The target was the WD repeat-containing and planar cell polarity effector protein fritz homolog.

Target sequence: ALSGGQLGPGELLQQRLRCGQVDQALGILGAMEWSTMGTECYRALTSVTDYLLRLELDQTREAQLEAALGVFYVPPRPLSDSVVLEYRGPISKYARRFFHHLLRHQRFEKAFLLAVDIGARDLFMV

Starting nanobody, numbered sequentially along the chain: QVQLVESGGGLVQAEGSLRLSCLVSGDVFDLLLMGWYRQAPGKQREFVARIIGDTGLAYADSVRGRFTISKDNSKKTLYLQMGSLQPEDTAVYYCRLGLGSAYWGQGTQVTVSS

This is the structural model for those sequences.
């Protein structure tokens, strides 16, 4: 249940994460608007990805990480230049952690496709 | 292995409606990040709609208000309800699962006559 009537989407998302409701947190993240709430979107994205990356990777968490990162890397509308400039670097660090988790779990095809999608071709040998 | 099969396309009059389906089969865990894209002759593939979880909806400006994306996890099926169709909506429609290009369907043709 919500703690009060004043929760913003970022606070609601954190509440869902504390309850282990990752899919619901991802729904909130996917509905947030970067143009008006860029900092909150970034914090939400990194909270979800960091949460998942601290757990052992399995197929469910792999899908959840892809969904979270997709908010930034496959946005429905182009993100503004300022949002990309400010957040691409920090977000790429989480994408690279995901890449390495995929390698450790021998998910090589998925790791290759991830590197292509995030523009980090130097992470893998073709 | 995962396969995506689109269906529901066809020929329809302008202002008509169609409902596209994308059946996901194989070793599938959840329909978490899914979307619809389309490619008209001579054009690049373009984004149509995306769903993350159950509530993270997004639409291209050209289809907003006319198309609705939805899914049924129990049937492993993604849907695109298309209304108020116009000739410029004519394209091959593809569904996508996940990040990147690994899981795409074969496409289903939608043709809107004037």
């Amino acid at each position: 249940a919500l703690s009060g009537g004043q929760l913003g989407p970022g606070e609601l998302l954190q509440q869902r994460l504390r309850c282990g409701q990752v899919d619901q947190a991802l729904g909130i993240l996917g509905a947030m608007e970067w143009s008006t709430m860029g900092t909150e979107c970034y914090r939400a994205l990194t909270s979800v990805t960091d949460y998942l990356l601290r757990l052992e990777l399995d197929q469910t968490r792999e899908a959840q990480l892809e969904a979270a990162l997709g908010v930034f890397y496959v946005p429905p509308r182009p993100l503004s230049d300022s949002v990309v400039l400010e957040y691409r670097g920090p977000i790429s660090k989480y994408a690279r952690r995901f890449f390495h988790h995929l390698l450790r779990h021998q998910r090589f095809e998925k790791a290759f496709l991830l590197a292509v999608d995030i523009g980090a071709r130097d992470l893998f040998m073709v | 292995q995962v396969q995506l099969v689109e269906s529901g396309g066809g020929l329809v009059q302008a202002e008509g409606s169609l409902r596209l389906s994308c059946l996901v089969s194989g070793d599938v865990f959840d329909l978490l990040l899914m979307g619809w894209y389309r490619q008209a002759p001579g054009k690049q593939r373009e984004f149509v709609a995306r769903i993350i979880g159950d509530t993270g909806l997004a639409y291209a400006d050209s289809v907003r208000g006319r198309f609705t994306i939805s899914k049924d996890n129990s049937k492993k099926t993604l849907y695109l309800q298309m209304g108020s169709l116009q000739p410029e909506d004519t394209a091959v429609y593809y569904c996508r699962l996940g990040l990147g290009s690994a899981y795409w369907g074969q496409g289903t043709q939608v043709t809107v006559s004037s």

All structures and binding outcomes reported here were computed, and none was measured.

In the first step, G100S and S101P were introduced together into the binder's CDR3 and gave an improved predicted affinity. Gly100 had offered only a backbone hydrogen bond to the target's Asp117. Ser100 hydrogen-bonded to Asp117, made backbone hydrogen bonds to the target's Glu66 and Lys110, and packed against its Leu113, Leu114 and Asp117. Pro101 rested on Leu113, which Ser101 had only grazed, and may have stiffened the loop. Neither mutation could be credited alone, and the double mutant became the reference.

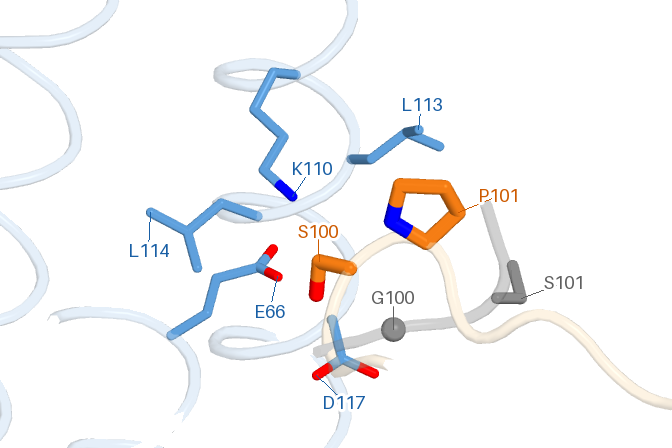
G100S and S101P with target residues Glu66, Lys110, Leu113, Leu114 and Asp117, showing old side chains in gray, new ones in orange and the target's in blue. These views use one predicted model apiece and draw its polar contacts as dashes; the text counts only contacts that most of the models share.

In terms of predicted binding, R96M was a large step backward from the reference. Arg96, at the base of CDR3, had packed against Val74 in a target loop, whereas methionine found no stable partner. The binder's Asp30 also lost the target's Ala63, and its Arg50 exchanged the target's Gly30 for Pro76. A long hydrophobic side chain was apparently no substitute for arginine.

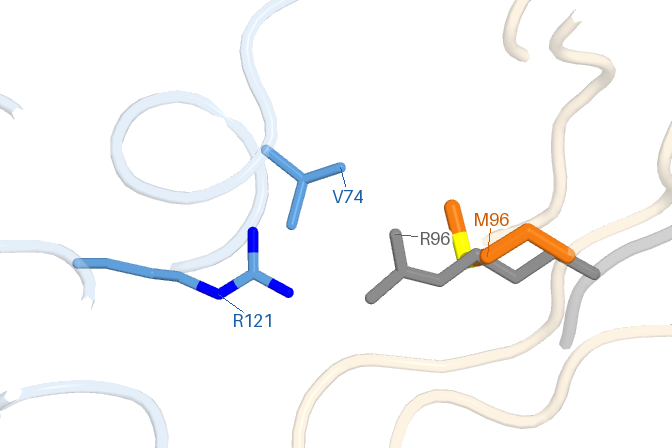
R96M with target residues Val74 and Arg121.

The computed affinity of the S100I variant, set against the reference, came out even. Isoleucine kept the backbone hydrogen bond to the target's Lys110 and packed against its Lys110, Leu113 and Leu114, but gave up the bonds to Glu66 and Asp117. Elsewhere, the binder's Leu99 took over from Arg96 against the target's Val74. Hydrophobic packing may have made up for the lost polar contacts. Ser100 was retained.

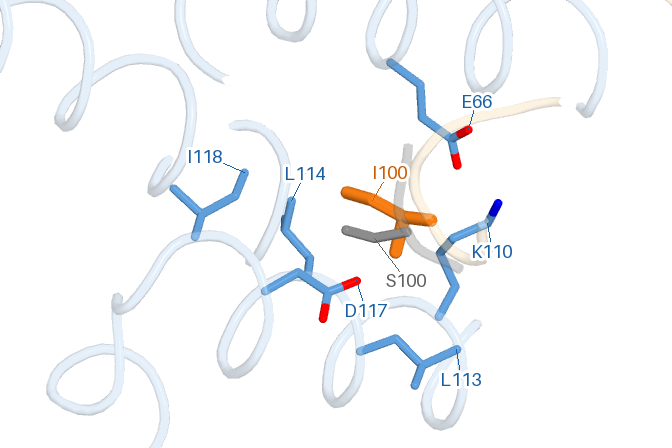
S100I with target residues Glu66, Lys110, Leu113, Leu114, Asp117 and Ile118.

Following L33I in CDR1, the binder was predicted to bind the target more weakly. Leu33 had lain against Ala67 on a target helix, while Ile33 held no consistent contact, and the binder's Arg96 lost the target's Val74. Isoleucine branches closer to the backbone than leucine, which probably made it a poorer shape for reaching the small alanine. Leu33 stayed.

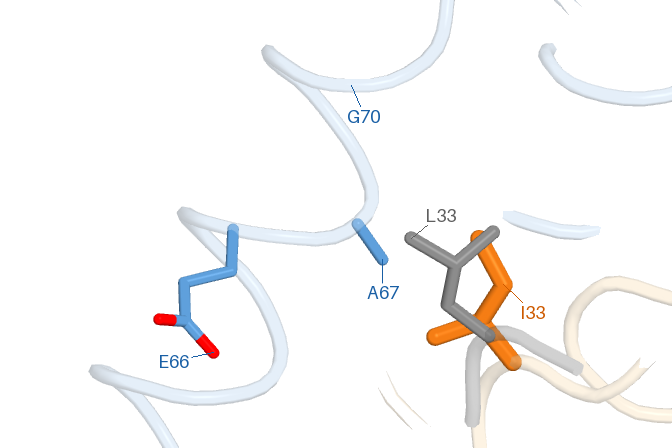
L33I with target residues Glu66, Ala67 and Gly70.

All told, the P101D variant bound the target no differently in the prediction. The proline's packing on the target's Leu113 gave way to a carboxylate near the similarly charged Asp117, and the binder's Ser100 lost its hydrogen bonds to Lys110 and Asp117. These changes looked unfavorable and did not explain the neutral result. The reference kept Pro101.

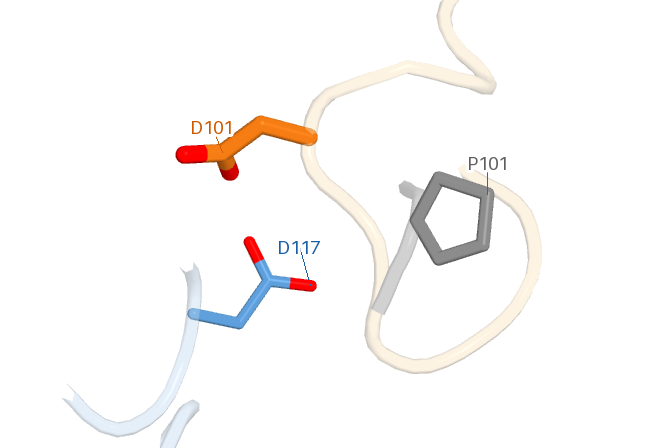
P101D with target residue Asp117, the old binder being laid onto the new pose.

Introduced into CDR2, L57G gave a severely compromised predicted affinity. Leu57 had only brushed the target's Gly30 and Ala31, and glycine made no lasting contact. The binder's Arg50 moved off the target's Gly30, hydrogen-bonding to the backbone of Val74 and packing on Pro76. Because the leucine touched so little of the target, its role may have been to support CDR2 and the nearby arginine, which a flexible glycine could not do. The mutation was discarded.

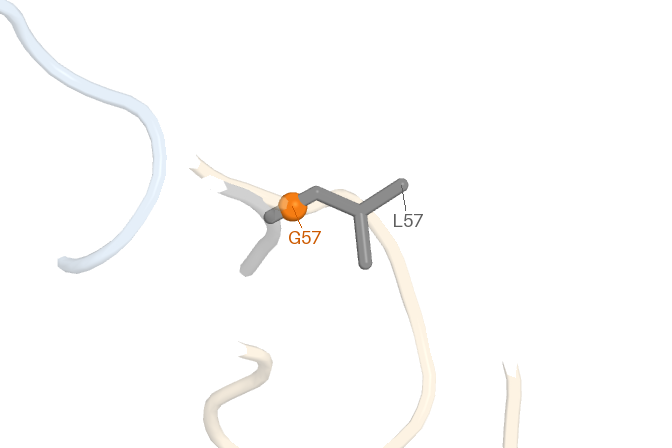
L57G, with no target residue close enough to be drawn.

For modelled binding, R96T was a major setback relative to the reference. Like methionine, the short threonine failed to maintain the arginine's contact with the target's Val74. Further along CDR3, Ser100 lost its backbone hydrogen bond to the target's Lys110, and both Ser100 and Pro101 came away from Leu113. This suggested that Arg96, which was kept, helped to position the rest of the loop.

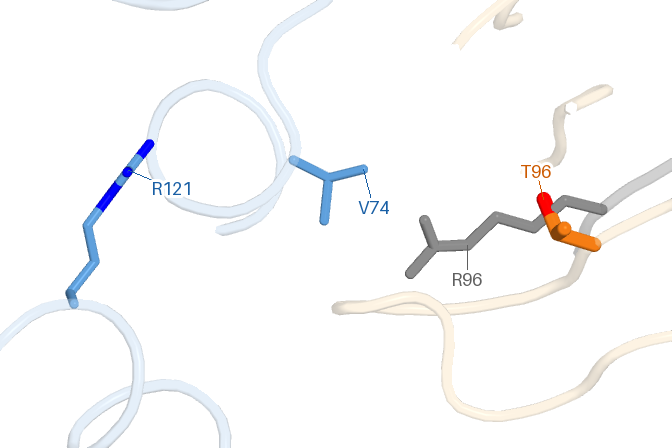
R96T with target residues Val74 and Arg121.

Set against the reference, the predicted affinity of the I52H variant came out far behind. Ile52 in CDR2 had packed against Leu26 and Gly30 on a target helix. With histidine, the complex could not be modelled reliably, so no new contacts could be assigned. A polar, rigid ring plausibly fitted this nonpolar patch less well than an aliphatic side chain. Ile52 remained.

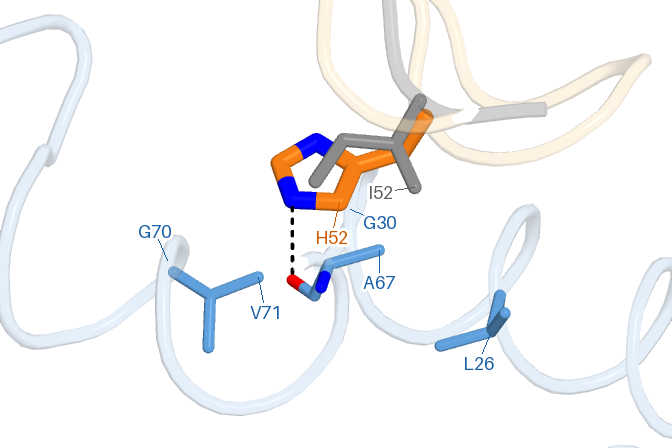
I52H with target residues Leu26, Gly30, Ala67, Gly70 and Val71.

After G53A, also in CDR2, the binder was expected to bind the target more strongly. Gly53 had made no persistent contact, whereas alanine lightly touched the target's Asp23, Leu26 and Gly27. The added methyl group may have filled a small gap against the helix or restricted the loop's flexibility, although such light contact left the cause uncertain. This variant became the reference.

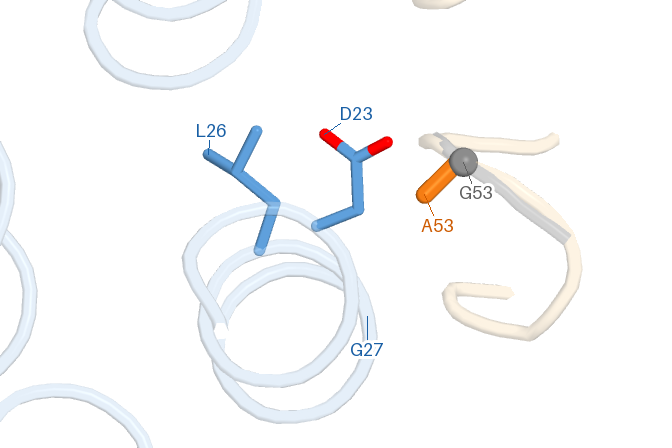
G53A with target residues Asp23, Leu26 and Gly27.

Overall, the L32Y variant bound the target more strongly in the model. Leu32 in CDR1 had packed against the target's Ala63 and Gln64. Tyrosine preserved that packing, extended it to Asp23, Leu26 and Thr60, and hydrogen-bonded to Asp23 and Gln64. In addition, the binder's Asp30 gained a hydrogen bond to the target's Thr60, and Ile52 packed on the target's Gly30. A large ring with a hydroxyl tip appeared well suited to bridging these partly polar helical surfaces. Tyr32 was carried into the new reference.

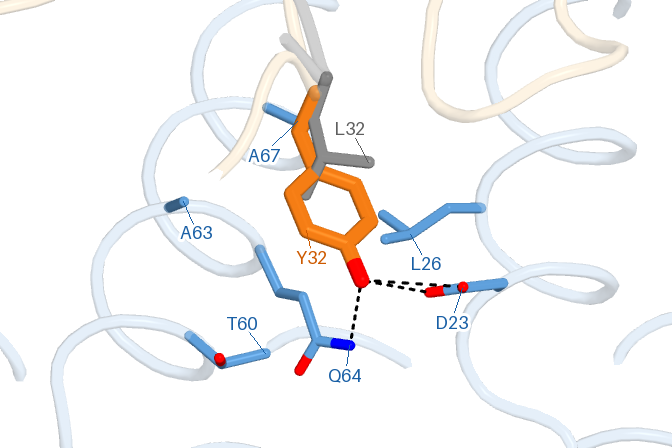
L32Y with target residues Asp23, Leu26, Thr60, Ala63, Gln64 and Ala67.

Introduced together, G56P in CDR2 and L99I in CDR3 gave a computed affinity that was greatly compromised. Gly56 had skimmed the target's Gly27, Gly30 and Ala31, and Leu99 had packed against its Glu66 and Leu69. The double mutant yielded no trustworthy binding geometry. Proline may have forced an unsuitable turn, or isoleucine may have fitted poorly in the leucine's place, but this step could not separate the two effects. Neither mutation was kept.

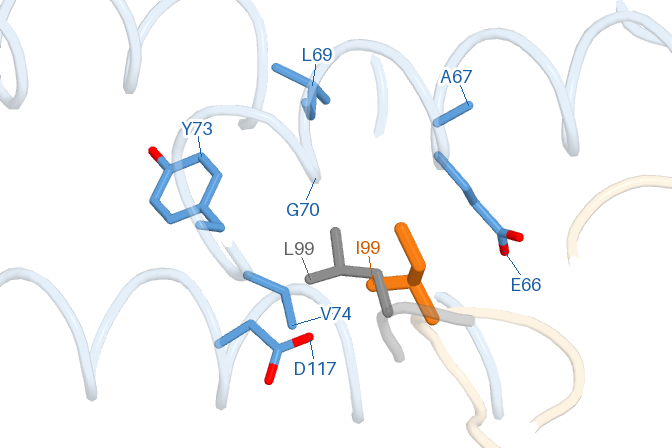
L99I with target residues Glu66, Ala67, Leu69, Gly70, Tyr73, Val74 and Asp117.

In terms of predicted binding, L57F was neither a gain nor a loss relative to the reference. Phenylalanine made the same marginal contact with the target's Gly30 and Ala31 as leucine, while the binder's Asp54 came near the target's Asp23, another negative charge. Together with the glycine result, this suggested that the position needed some bulk but gained nothing from a ring. Leu57 was retained.

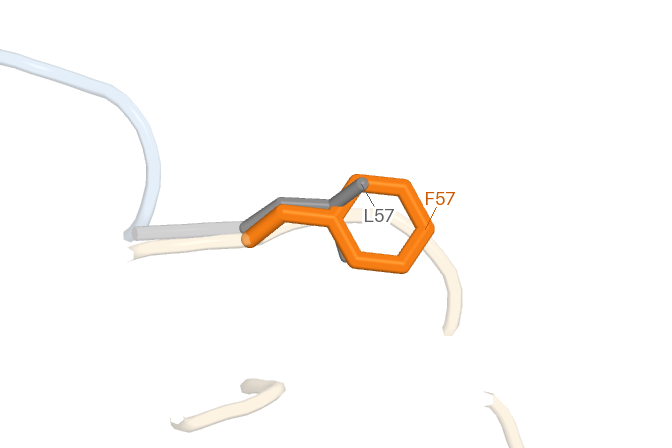
L57F, with no target residue close enough to be drawn.

The modelled affinity of the F29S variant came out level with that of the reference. Phe29 in CDR1 had packed against the target's Gln59, which the much smaller serine scarcely reached. Aromatic packing on this polar side chain therefore seemed to contribute little. The reference was unchanged.

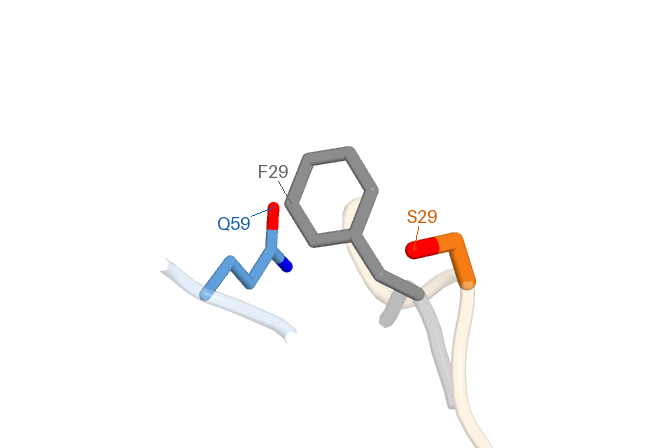
F29S with target residue Gln59.

Following Y59W in CDR2, the binder was predicted to bind the target as strongly as before. Tyr59 had been in faint contact with Arg77 in a target loop, and Trp59 formed a backbone hydrogen bond to it. That bond did not use the indole ring, so the larger side chain appeared to add little of its own. Tyr59 stayed.

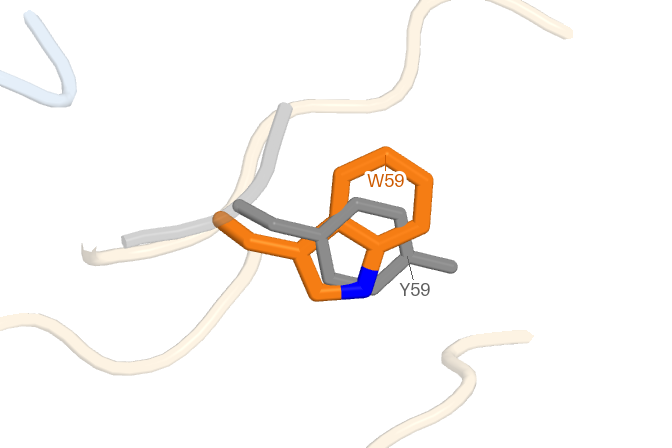
Y59W, with no target residue close enough to be drawn.

On balance, the L57Y variant was computed to bind the target no differently. Like leucine and phenylalanine, tyrosine only grazed the target's Gly30 and Ala31, and the binder's Asp54 again approached the target's Asp23. The hydroxyl found no partner on the target, consistent with a position where bulk mattered more than specific chemistry. The mutation was not adopted.

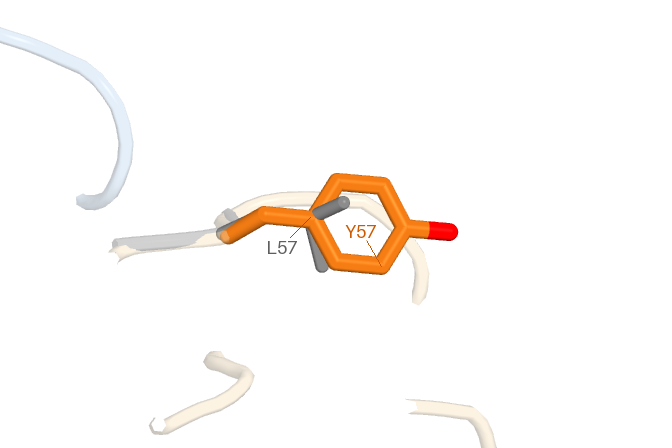
L57Y, with no target residue close enough to be drawn.

Introduced into the binder, R96K gave a compromised predicted affinity. Arg96 had packed on the target's Val74 despite lying near the positively charged Arg121, whereas lysine made only slight contact with the valine. The binder's Asp30 lost its hydrogen bond to the target's Thr60, and Ser100 lost its packing on Leu114. The penalty was smaller than with methionine or threonine, albeit against a later reference, suggesting that a long, positive side chain supplied part of what the broad guanidinium group did. Arg96 was kept.

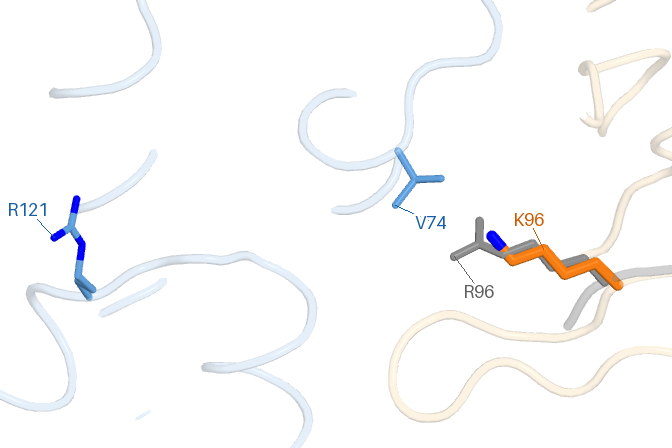
R96K with target residues Val74 and Arg121.

The best design combined L32Y, G53A, G100S and S101P. It had a confidently modelled interface and was predicted to bind far better than the starting nanobody.

Final sequence: QVQLVESGGGLVQAEGSLRLSCLVSGDVFDLYLMGWYRQAPGKQREFVARIIADTGLAYADSVRGRFTISKDNSKKTLYLQMGSLQPEDTAVYYCRLGLSPAYWGQGTQVTVSS

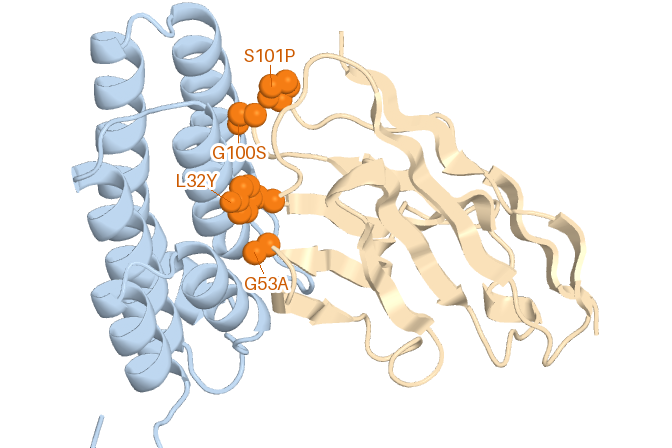
The whole final complex, with the target in pale blue, the binder in pale orange and the side chains that differ from the start as orange spheres.

The predictions favored a binder that held the target's helices with all three CDRs. In CDR1, they favored a hydrogen-bonding aromatic at position 32 to span the target's Asp23 and Gln64, and leucine at 33 against Ala67. In CDR2, they favored aliphatic Ile52 on the target's Leu26 and Gly30, a small alanine at 53, and a bulky residue at 57, whether leucine, phenylalanine or tyrosine. In CDR3, arginine was preferred at 96 beside the target's Val74, and the Ser100 and Pro101 pair suited the helix running from Lys110 to Asp117, although isoleucine at 100 or aspartate at 101 was tolerated. Framework contacts, from Phe47 to the target's Pro76 and a salt bridge from Asp61 to its Arg77, were present but not tested by mutation, and the substitutions at binder positions 29 and 59 made little difference.

The predictions argued against replacing the binder's Arg96, even with lysine, and against isoleucine at 33, histidine at 52, glycine at 57, and the combination of proline at 56 with isoleucine at 99.